How can a small antibody domain grip a mostly helical surface crowded with arginines? Each arginine offers a positive tip for salt bridges and hydrogen bonds, and a long stalk to pack against. The target is a retron-type reverse transcriptase from Pseudomonadota, possibly a single domain of it, and the binder is a nanobody. All structures and outcomes here come from computation, not experiment.

Target: MVSPDAVKRFKVRVRELTGRNTGRSLEQLIQPLKRYLMGWKSYYGMNEWPSIMRELNGWIRRRLRSVLWKQWKTGSKRYKELRRRDVRKDLAARTVGSSHKQWRISNSPALSIALPNQLFIKLGLPEL

Starting nanobody: EVQLVESGGGLVQAGGSLRLSCVASGITLSNYNLAWYRQPPGNERDWVATIWFSEKLYADSVKGRFTVSRDNAKNTLYLQMNSLEPEDTATYYCWDDNYEIWGQGTLVTVSS

Predicted complex (target, then binder):
């Protein structure tokens, strides 16, 4: 069983592995996560808990999205990046124009479209 | 087990209304990104509506006719569909971005 303490330690470790993220690409952010996530999955996978694994997968995606949102920094850069990733004009403008912080934005409709799960899988992010 | 279960579909005359429900079990729906999609017969799944906190977004084809809403106490997502047209005929699915899960779908058929 995945305890609350195990979840807390998991999140601390993922934050550490993605914490010094200035100038790192999404691929470079994912590389150090691969070993940790594969080990964590191996340890807990025999006693699989579908809802907690789905919750942590979602949390990891949100972490990565929030890092990229922070890296993009300016409204102009954020808008351009969303538009490049097929986010329609009105949604991109609304999302950039909001004053929400990166964690709240990380599960927004715009970020779900721009940085979908299949992108992370393609770049080698393991699923728990 | 984590599930989304849609209901409320059926046969309705053009111009009519239906209210779809999506009840979650094994997870708690919250202010997270929740959506309705639909798959017309023989076609790809199309986005219909999204709710995220107090924000509601709609596909152009349904704007003004459909309303998405959420009842957190009942752990349920809703889609109110008014002024239905034959091209609204599809299987309607709810989707939760955070958990990346789909419901089984509920069929809506709009006759002329």
């Amino acid at each position: 069983m995945v305890s609350p303490d195990a979840v807390k330690r998991f999140k601390v470790r993922v934050r550490e592995l993605t914490g010094r993220n200035t100038g790192r690409s999404l691929e470079q952010l994912i590389q150090p996560l691969k070993r940790y996530l594969m080990g964590w999955k191996s340890y807990y996978g025999m006693n699989e808990w579908p809802s907690i694994m789905r919750e942590l997968n979602g949390w990891i995606r949100r972490r990565l999205r929030s890092v990229l949102w922070k890296q993009w920094k300016t409204g102009s850069k954020r808008y351009k990046e969303l538009r490049r990733r097929d986010v329609r004009k009105d949604l991109a403008a609304r999302t950039v124009g909001s004053s929400h912080k990166q964690w709240r934005i990380s599960n927004s409709p715009a970020l779900s479209i721009a940085l979908p799960n299949q992108l992370f899988i393609k770049l080698g992010l393991p699923e728990l | 087990e984590v599930q989304l279960v849609e209901s409320g579909g059926g046969l309705v005359q053009a111009g009519g209304s239906l209210r779809l429900s999506c009840v979650a079990s094994g997870i708690t729906l919250s202010n997270y990104n929740l959506a309705w999609y639909r798959q017309p017969p023989g076609n790809e799944r199309d986005w219909v509506a999204t709710i995220w906190f107090s924000e509601k977004l709609y596909a152009d084809s349904v704007k003004g006719r459909f309303t998405v809403s959420r009842d957190n106490a009942k752990n349920t997502l809703y889609l109110q569909m008014n002024s239905l047209e034959p091209e609204d005929t599809a299987t309607y699915y709810c989707w939760d971005d955070n958990y990346e899960i789909w419901g089984q779908g509920t069929l809506v058929t709009v006759s002329s």

Numbering runs sequentially along each chain, without an antibody scheme. Every substitution is in the binder, and each mutant is built on and compared with the reference, the best design so far.

## Mutant 1: F53D

Is F53D a gain, a loss or a wash? Prediction: a loss.

F53, in CDR2, packs against the target's R104. Aspartate keeps that contact and adds a salt bridge, but the binder's neighbouring W52 loses its hydrogen bond to the backbone of the target's N107. An exposed charge pair may be a poor trade for an aromatic ring.

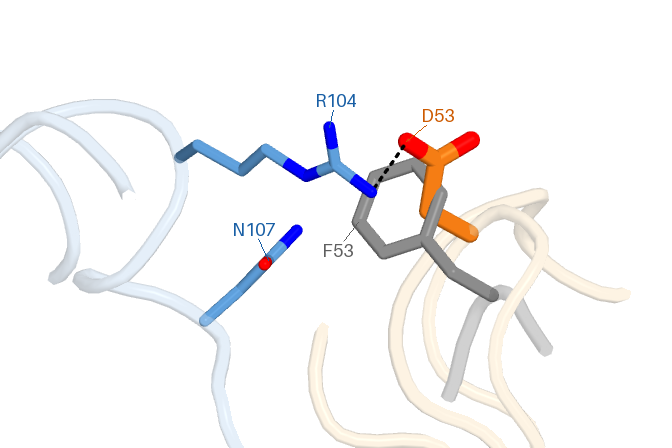
F53D beside the target's R104 and N107, with the old side chain gray, the new one orange and target residues blue. Here and below, any dashes link polar atoms that lie close in one sampled model; the text goes by what most predictions agree on, which may be fewer bonds.

## Mutant 2: Y32F+N33H

Does the binder attach better after Y32F+N33H? Prediction: no, far less well.

In CDR1, position 32 only grazes the target with either ring. H33 keeps the packing on the target's P109 and hydrogen-bonds to S112, but gives up packing on N107. The binder's Y99 also loses its backbone bond to the target's R54. Neither substitution can be blamed alone.

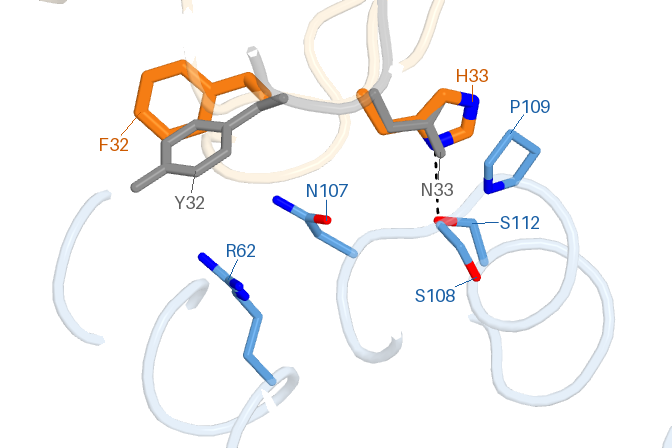
Y32F+N33H with the target's R62, N107, S108, P109 and S112.

## Mutant 3: L57F

Does L57F retain less affinity than the reference? Prediction: yes, it retains less.

L57, in CDR2, rests on the target's L91 and P109. Phenylalanine reaches R94 as well, but the binder's Y99 and I101 lose contacts with the target's R54. The larger ring may nudge the binder out of position.

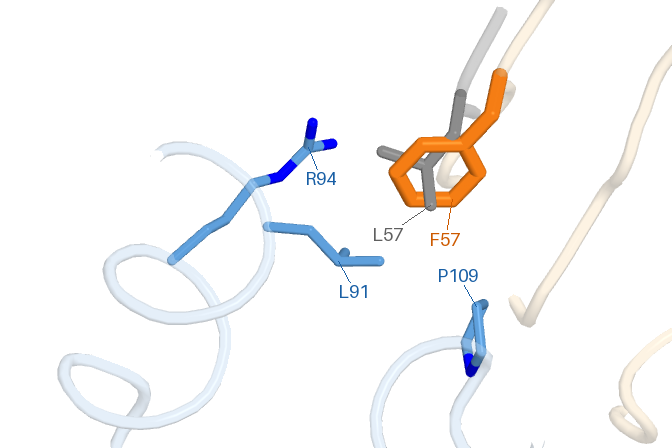
L57F with the target's L91, R94 and P109.

## Mutant 4: T50R

Gain, loss or wash for T50R? Prediction: a loss.

Threonine and arginine both pack on the target's P109 from CDR2, so the contacts do not explain this. A long cation may be unwelcome on so positive a surface.

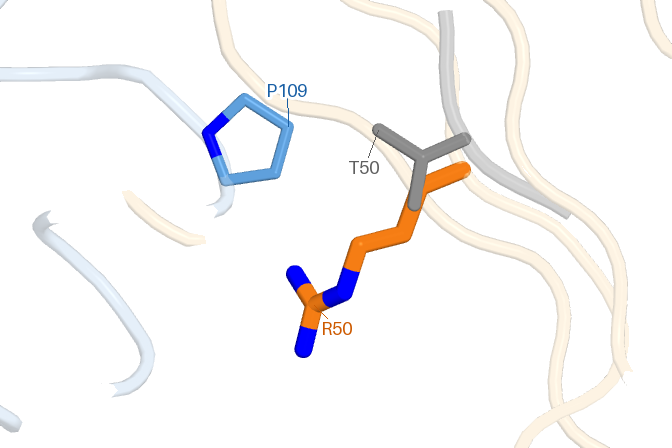
T50R with the target's P109.

## Mutant 5: N98G

Does N98G improve attachment? Prediction: no, it weakens it.

N98, in CDR3, hydrogen-bonds through its backbone to the target's R61. Glycine loses this bond and merely brushes R54, G58 and R61, perhaps because it leaves the loop too flexible.

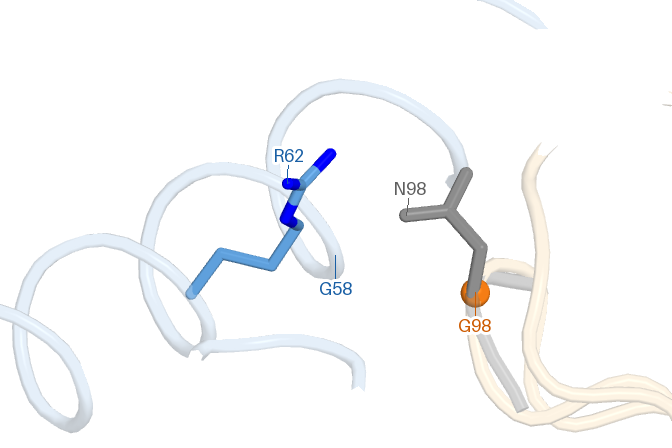
N98G with the target's G58 and R62.

## Mutant 6: F53Y+N98D

Is affinity lower with F53Y+N98D? Prediction: no, it is higher.

Y53 packs on the target's R104 as phenylalanine did. D98 keeps the backbone bond to the target's R61, adds a salt bridge with R62, and both packs on and hydrogen-bonds to N107. The binder's N31 and N33 also form bonds to N107, while its D97 loses a salt bridge with the target's R65. The new contacts point toward D98, though neither change is isolated. This mutant becomes the reference.

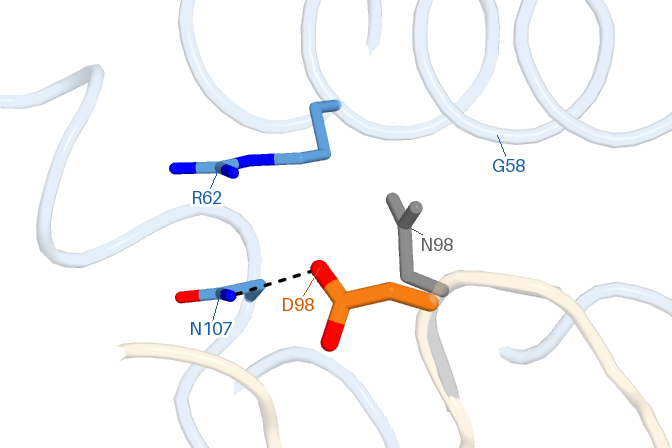
N98D with the target's G58, R62 and N107.

## Mutant 7: Y53M+Y99H

Is Y53M+Y99H a gain, a loss or a wash? Prediction: a large loss.

M53 still lies against the target's R104. In CDR3, Y99 packs on the target's R54 and E55, whereas histidine reaches only R54. The whole binder shifts, suggesting that one or both tyrosines help to seat it.

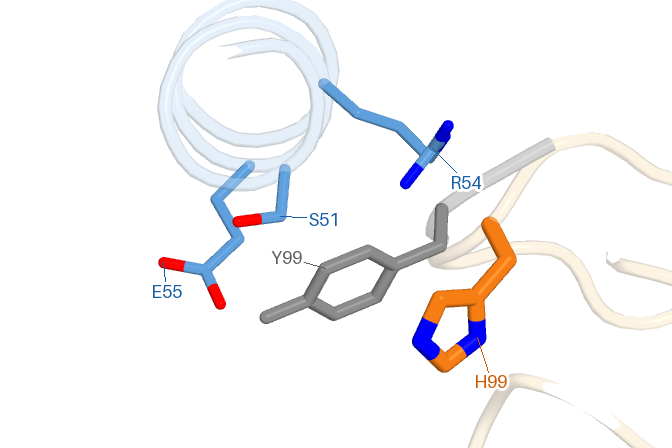
Y99H with the target's S51, R54 and E55.

## Mutant 8: Y53E+E100D

Does the binder hold on better with Y53E+E100D? Prediction: no, much less well.

E53 trades packing on the target's R104 for a salt bridge. In CDR3, the shorter D100 keeps the target's N117 but loses glutamate's packing and salt bridge with R61, along with the backbone bond to R54. Either change could be responsible.

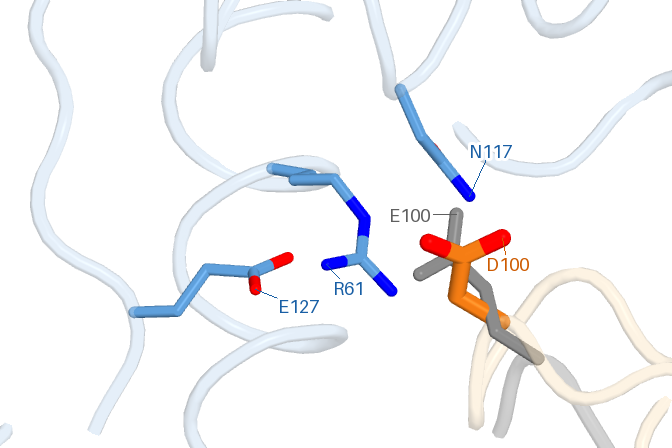
E100D with the target's R61, N117 and E127.

## Mutant 9: Y53D+E100N

Does Y53D+E100N keep less affinity? Prediction: yes, far less.

D53 packs on the target's R104 and pairs with its charge. N100 retains contact with the target's R61 and N117 and removes a like-charge approach to E127, but loses the R61 salt bridge and the R54 backbone bond. Once again, a setback accompanies the removal of the ring at 53.

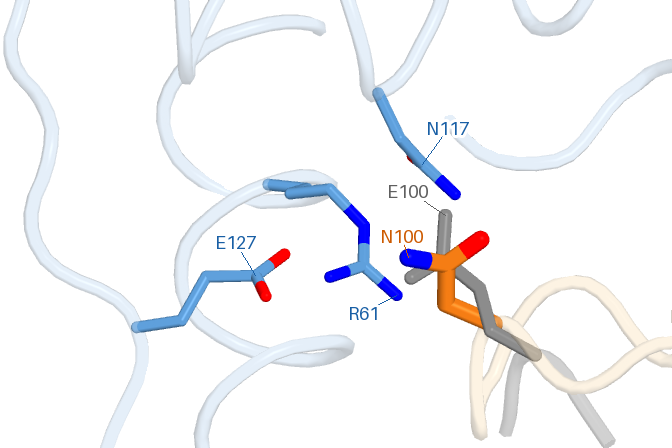
E100N with the target's R61, N117 and E127.

## Mutant 10: N33L+D97Y

Gain, loss or wash for N33L+D97Y? Prediction: a large loss.

In the reference, N33 hydrogen-bonds to the backbone of the target's N107, and D97, in CDR3, to the target's S112. The mutant cannot be placed reliably, so its contacts are unknown. Greasier or bulkier side chains plausibly disrupt this polar patch.

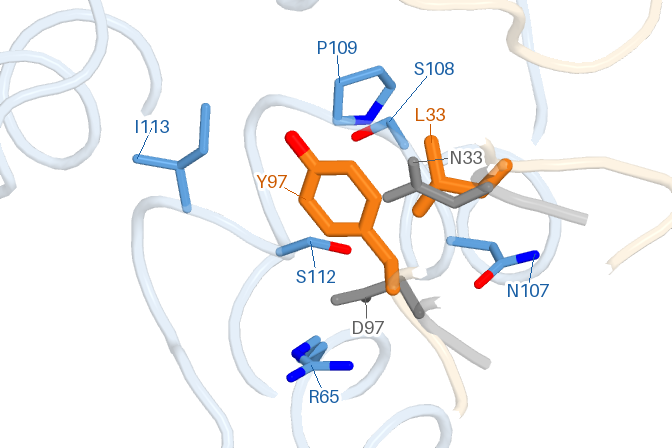
N33L+D97Y with the target's R65, N107, S108, P109, S112 and I113.

## Mutant 11: Y32N

Does the binder attach better after Y32N? Prediction: yes, it attaches better.

Both residues make only glancing contact with the target's N107, which explains little. Elsewhere, the binder's V2 regains packing on the target's S51, and its K63 no longer sits close to the target's like-charged R88. The benefit may be indirect. Y32N joins the reference.

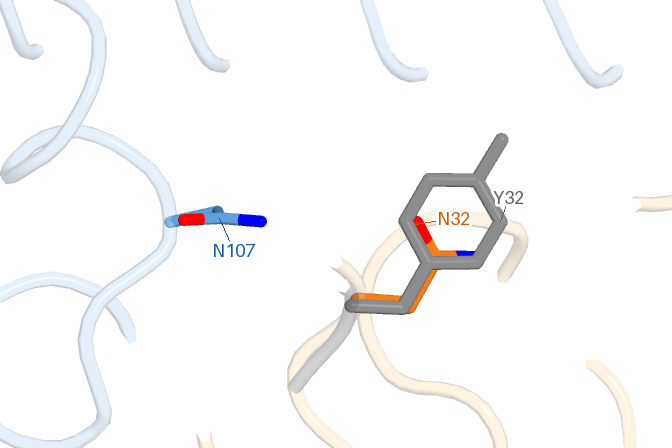
Y32N with the target's N107.

## Mutant 12: E100D

Does E100D alone lower affinity? Prediction: no, it stays about the same.

D100 loses the packing and salt bridge with the target's R61, but keeps its bonds to R54 and N117. The binder's D97 regains its bridge to the target's R65, perhaps compensating. This suggests that Y53E was the costlier part of mutant 8, although the reference has since changed. E100 stays.

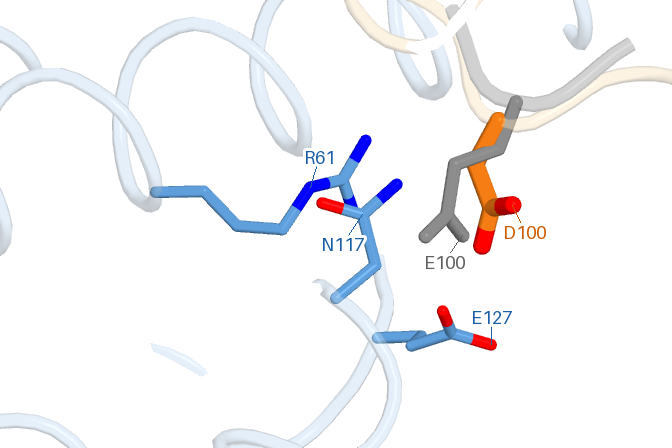
E100D with the target's R61, N117 and E127.

## Mutant 13: G26Y+E100Q

Is G26Y+E100Q a gain, a loss or a wash? Prediction: a gain.

Position 26, in CDR1, skims the target's S51 before and after. Q100 preserves glutamate's reach and contacts with the target's R54, R61 and N117, giving up the salt bridge but also the like-charge approach to E127. The binder's I101 regains packing on the target's R54, while its D98 loses the bridge to R62. Relieved repulsion may help, but G26Y could contribute too. Both enter the reference.

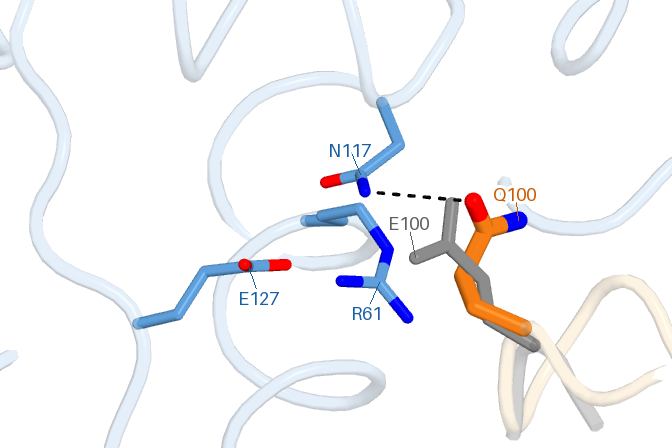
E100Q with the target's R61, N117 and E127.

## Mutant 14: D98S+I101Y

Does D98S+I101Y tighten attachment? Prediction: no, it loosens it.

S98 keeps the backbone bond to the target's R61 but loses aspartate's packing and hydrogen bond with N107. In CDR3, Y101 packs on the target's R54 as isoleucine did. The lost N107 contacts are the likelier cause, though the tyrosine cannot be cleared.

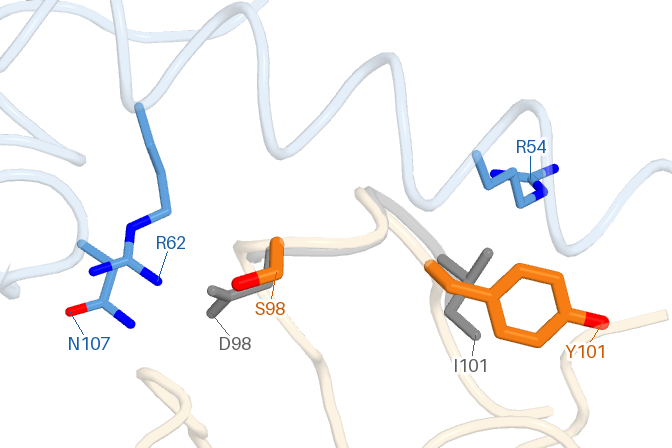
D98S+I101Y with the target's R54, R62 and N107.

## Mutant 15: I101L

Does I101L retain less affinity? Prediction: no, about the same.

Leucine makes lighter contact with the target's R54 than isoleucine does, while the binder's D98 recovers its bridge to the target's R62. The two effects may cancel, or both may be small. I101 stays.

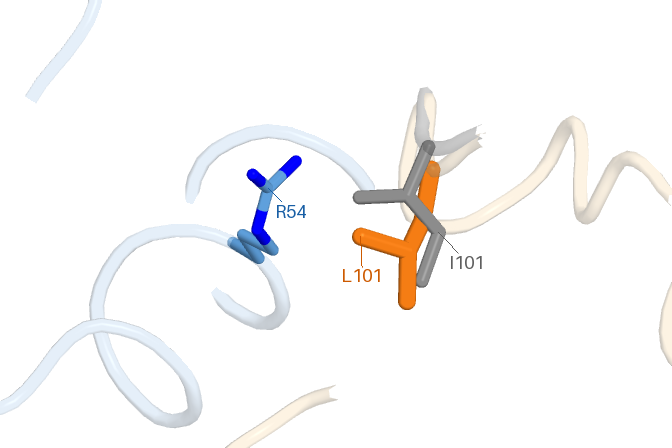
I101L with the target's R54.

## Mutant 16: D97N+D98T

Gain, loss or wash for D97N+D98T? Prediction: a loss.

N97 keeps its hydrogen bond to the target's S112 and adds one to N107. T98 still bonds to N107, but loses the packing there and the backbone bond to R61. The binder's N31 and W52 lose their N107 bonds too. Removing negative charge near the target's arginines may add to the cost.

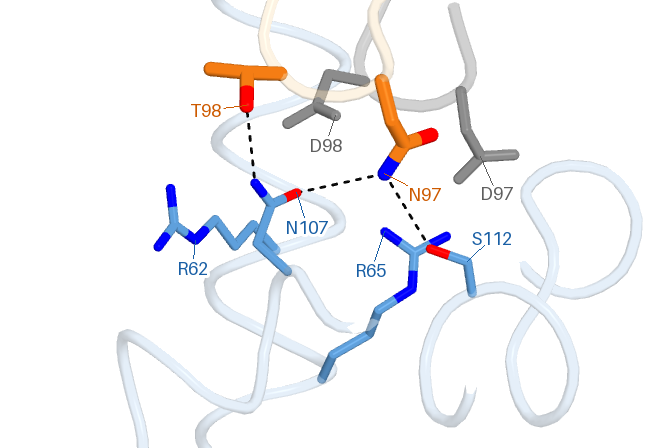
D97N+D98T with the target's R62, R65, N107 and S112.

## What the target wants

The best design is mutant 13, carrying G26Y+Y32N+F53Y+N98D+E100Q. It is predicted to bind far better than the starting nanobody, with a confidently modelled interface.

Final nanobody: EVQLVESGGGLVQAGGSLRLSCVASYITLSNNNLAWYRQPPGNERDWVATIWYSEKLYADSVKGRFTVSRDNAKNTLYLQMNSLEPEDTATYYCWDDDYQIWGQGTLVTVSS

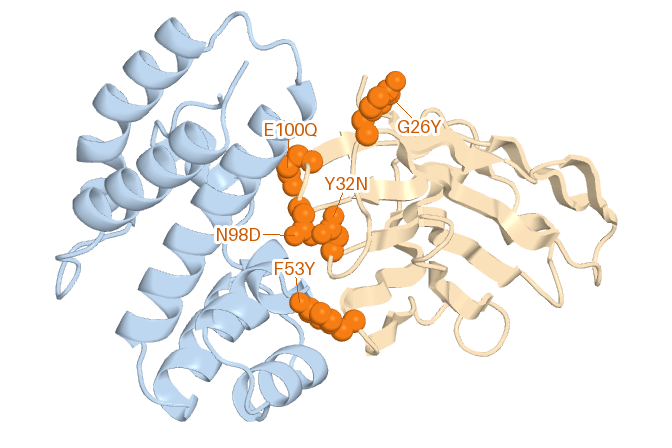
The final complex, with the target pale blue, the binder pale orange and side chains that differ from the start as orange spheres.

The predictions favor a CDR2 that supplies packing. W52, never varied, spans the target's H100, R104, I105 and N107 to P109. Beside it belong an aromatic ring at 53 against the target's R104, and modest side chains, T50 and L57, against P109.

They also favor compact polar residues around the target's N107 and S112, supplied by the binder's N31, N33, D97 and D98, with asparagine preferred to tyrosine at 32. Further along CDR3, Y99 and I101 rest on the target's R54, and leucine serves about as well at 101. Position 100 reaches the target's N117 and appears not to need a charge.

The changes to avoid, by these predictions, are an acid at 53, arginine at 50, phenylalanine at 57, glycine at 98, and bulkier residues at 33 and 97 together. Even on this arginine-rich surface, a new salt bridge seems worth less than well-fitted packing and hydrogen bonds.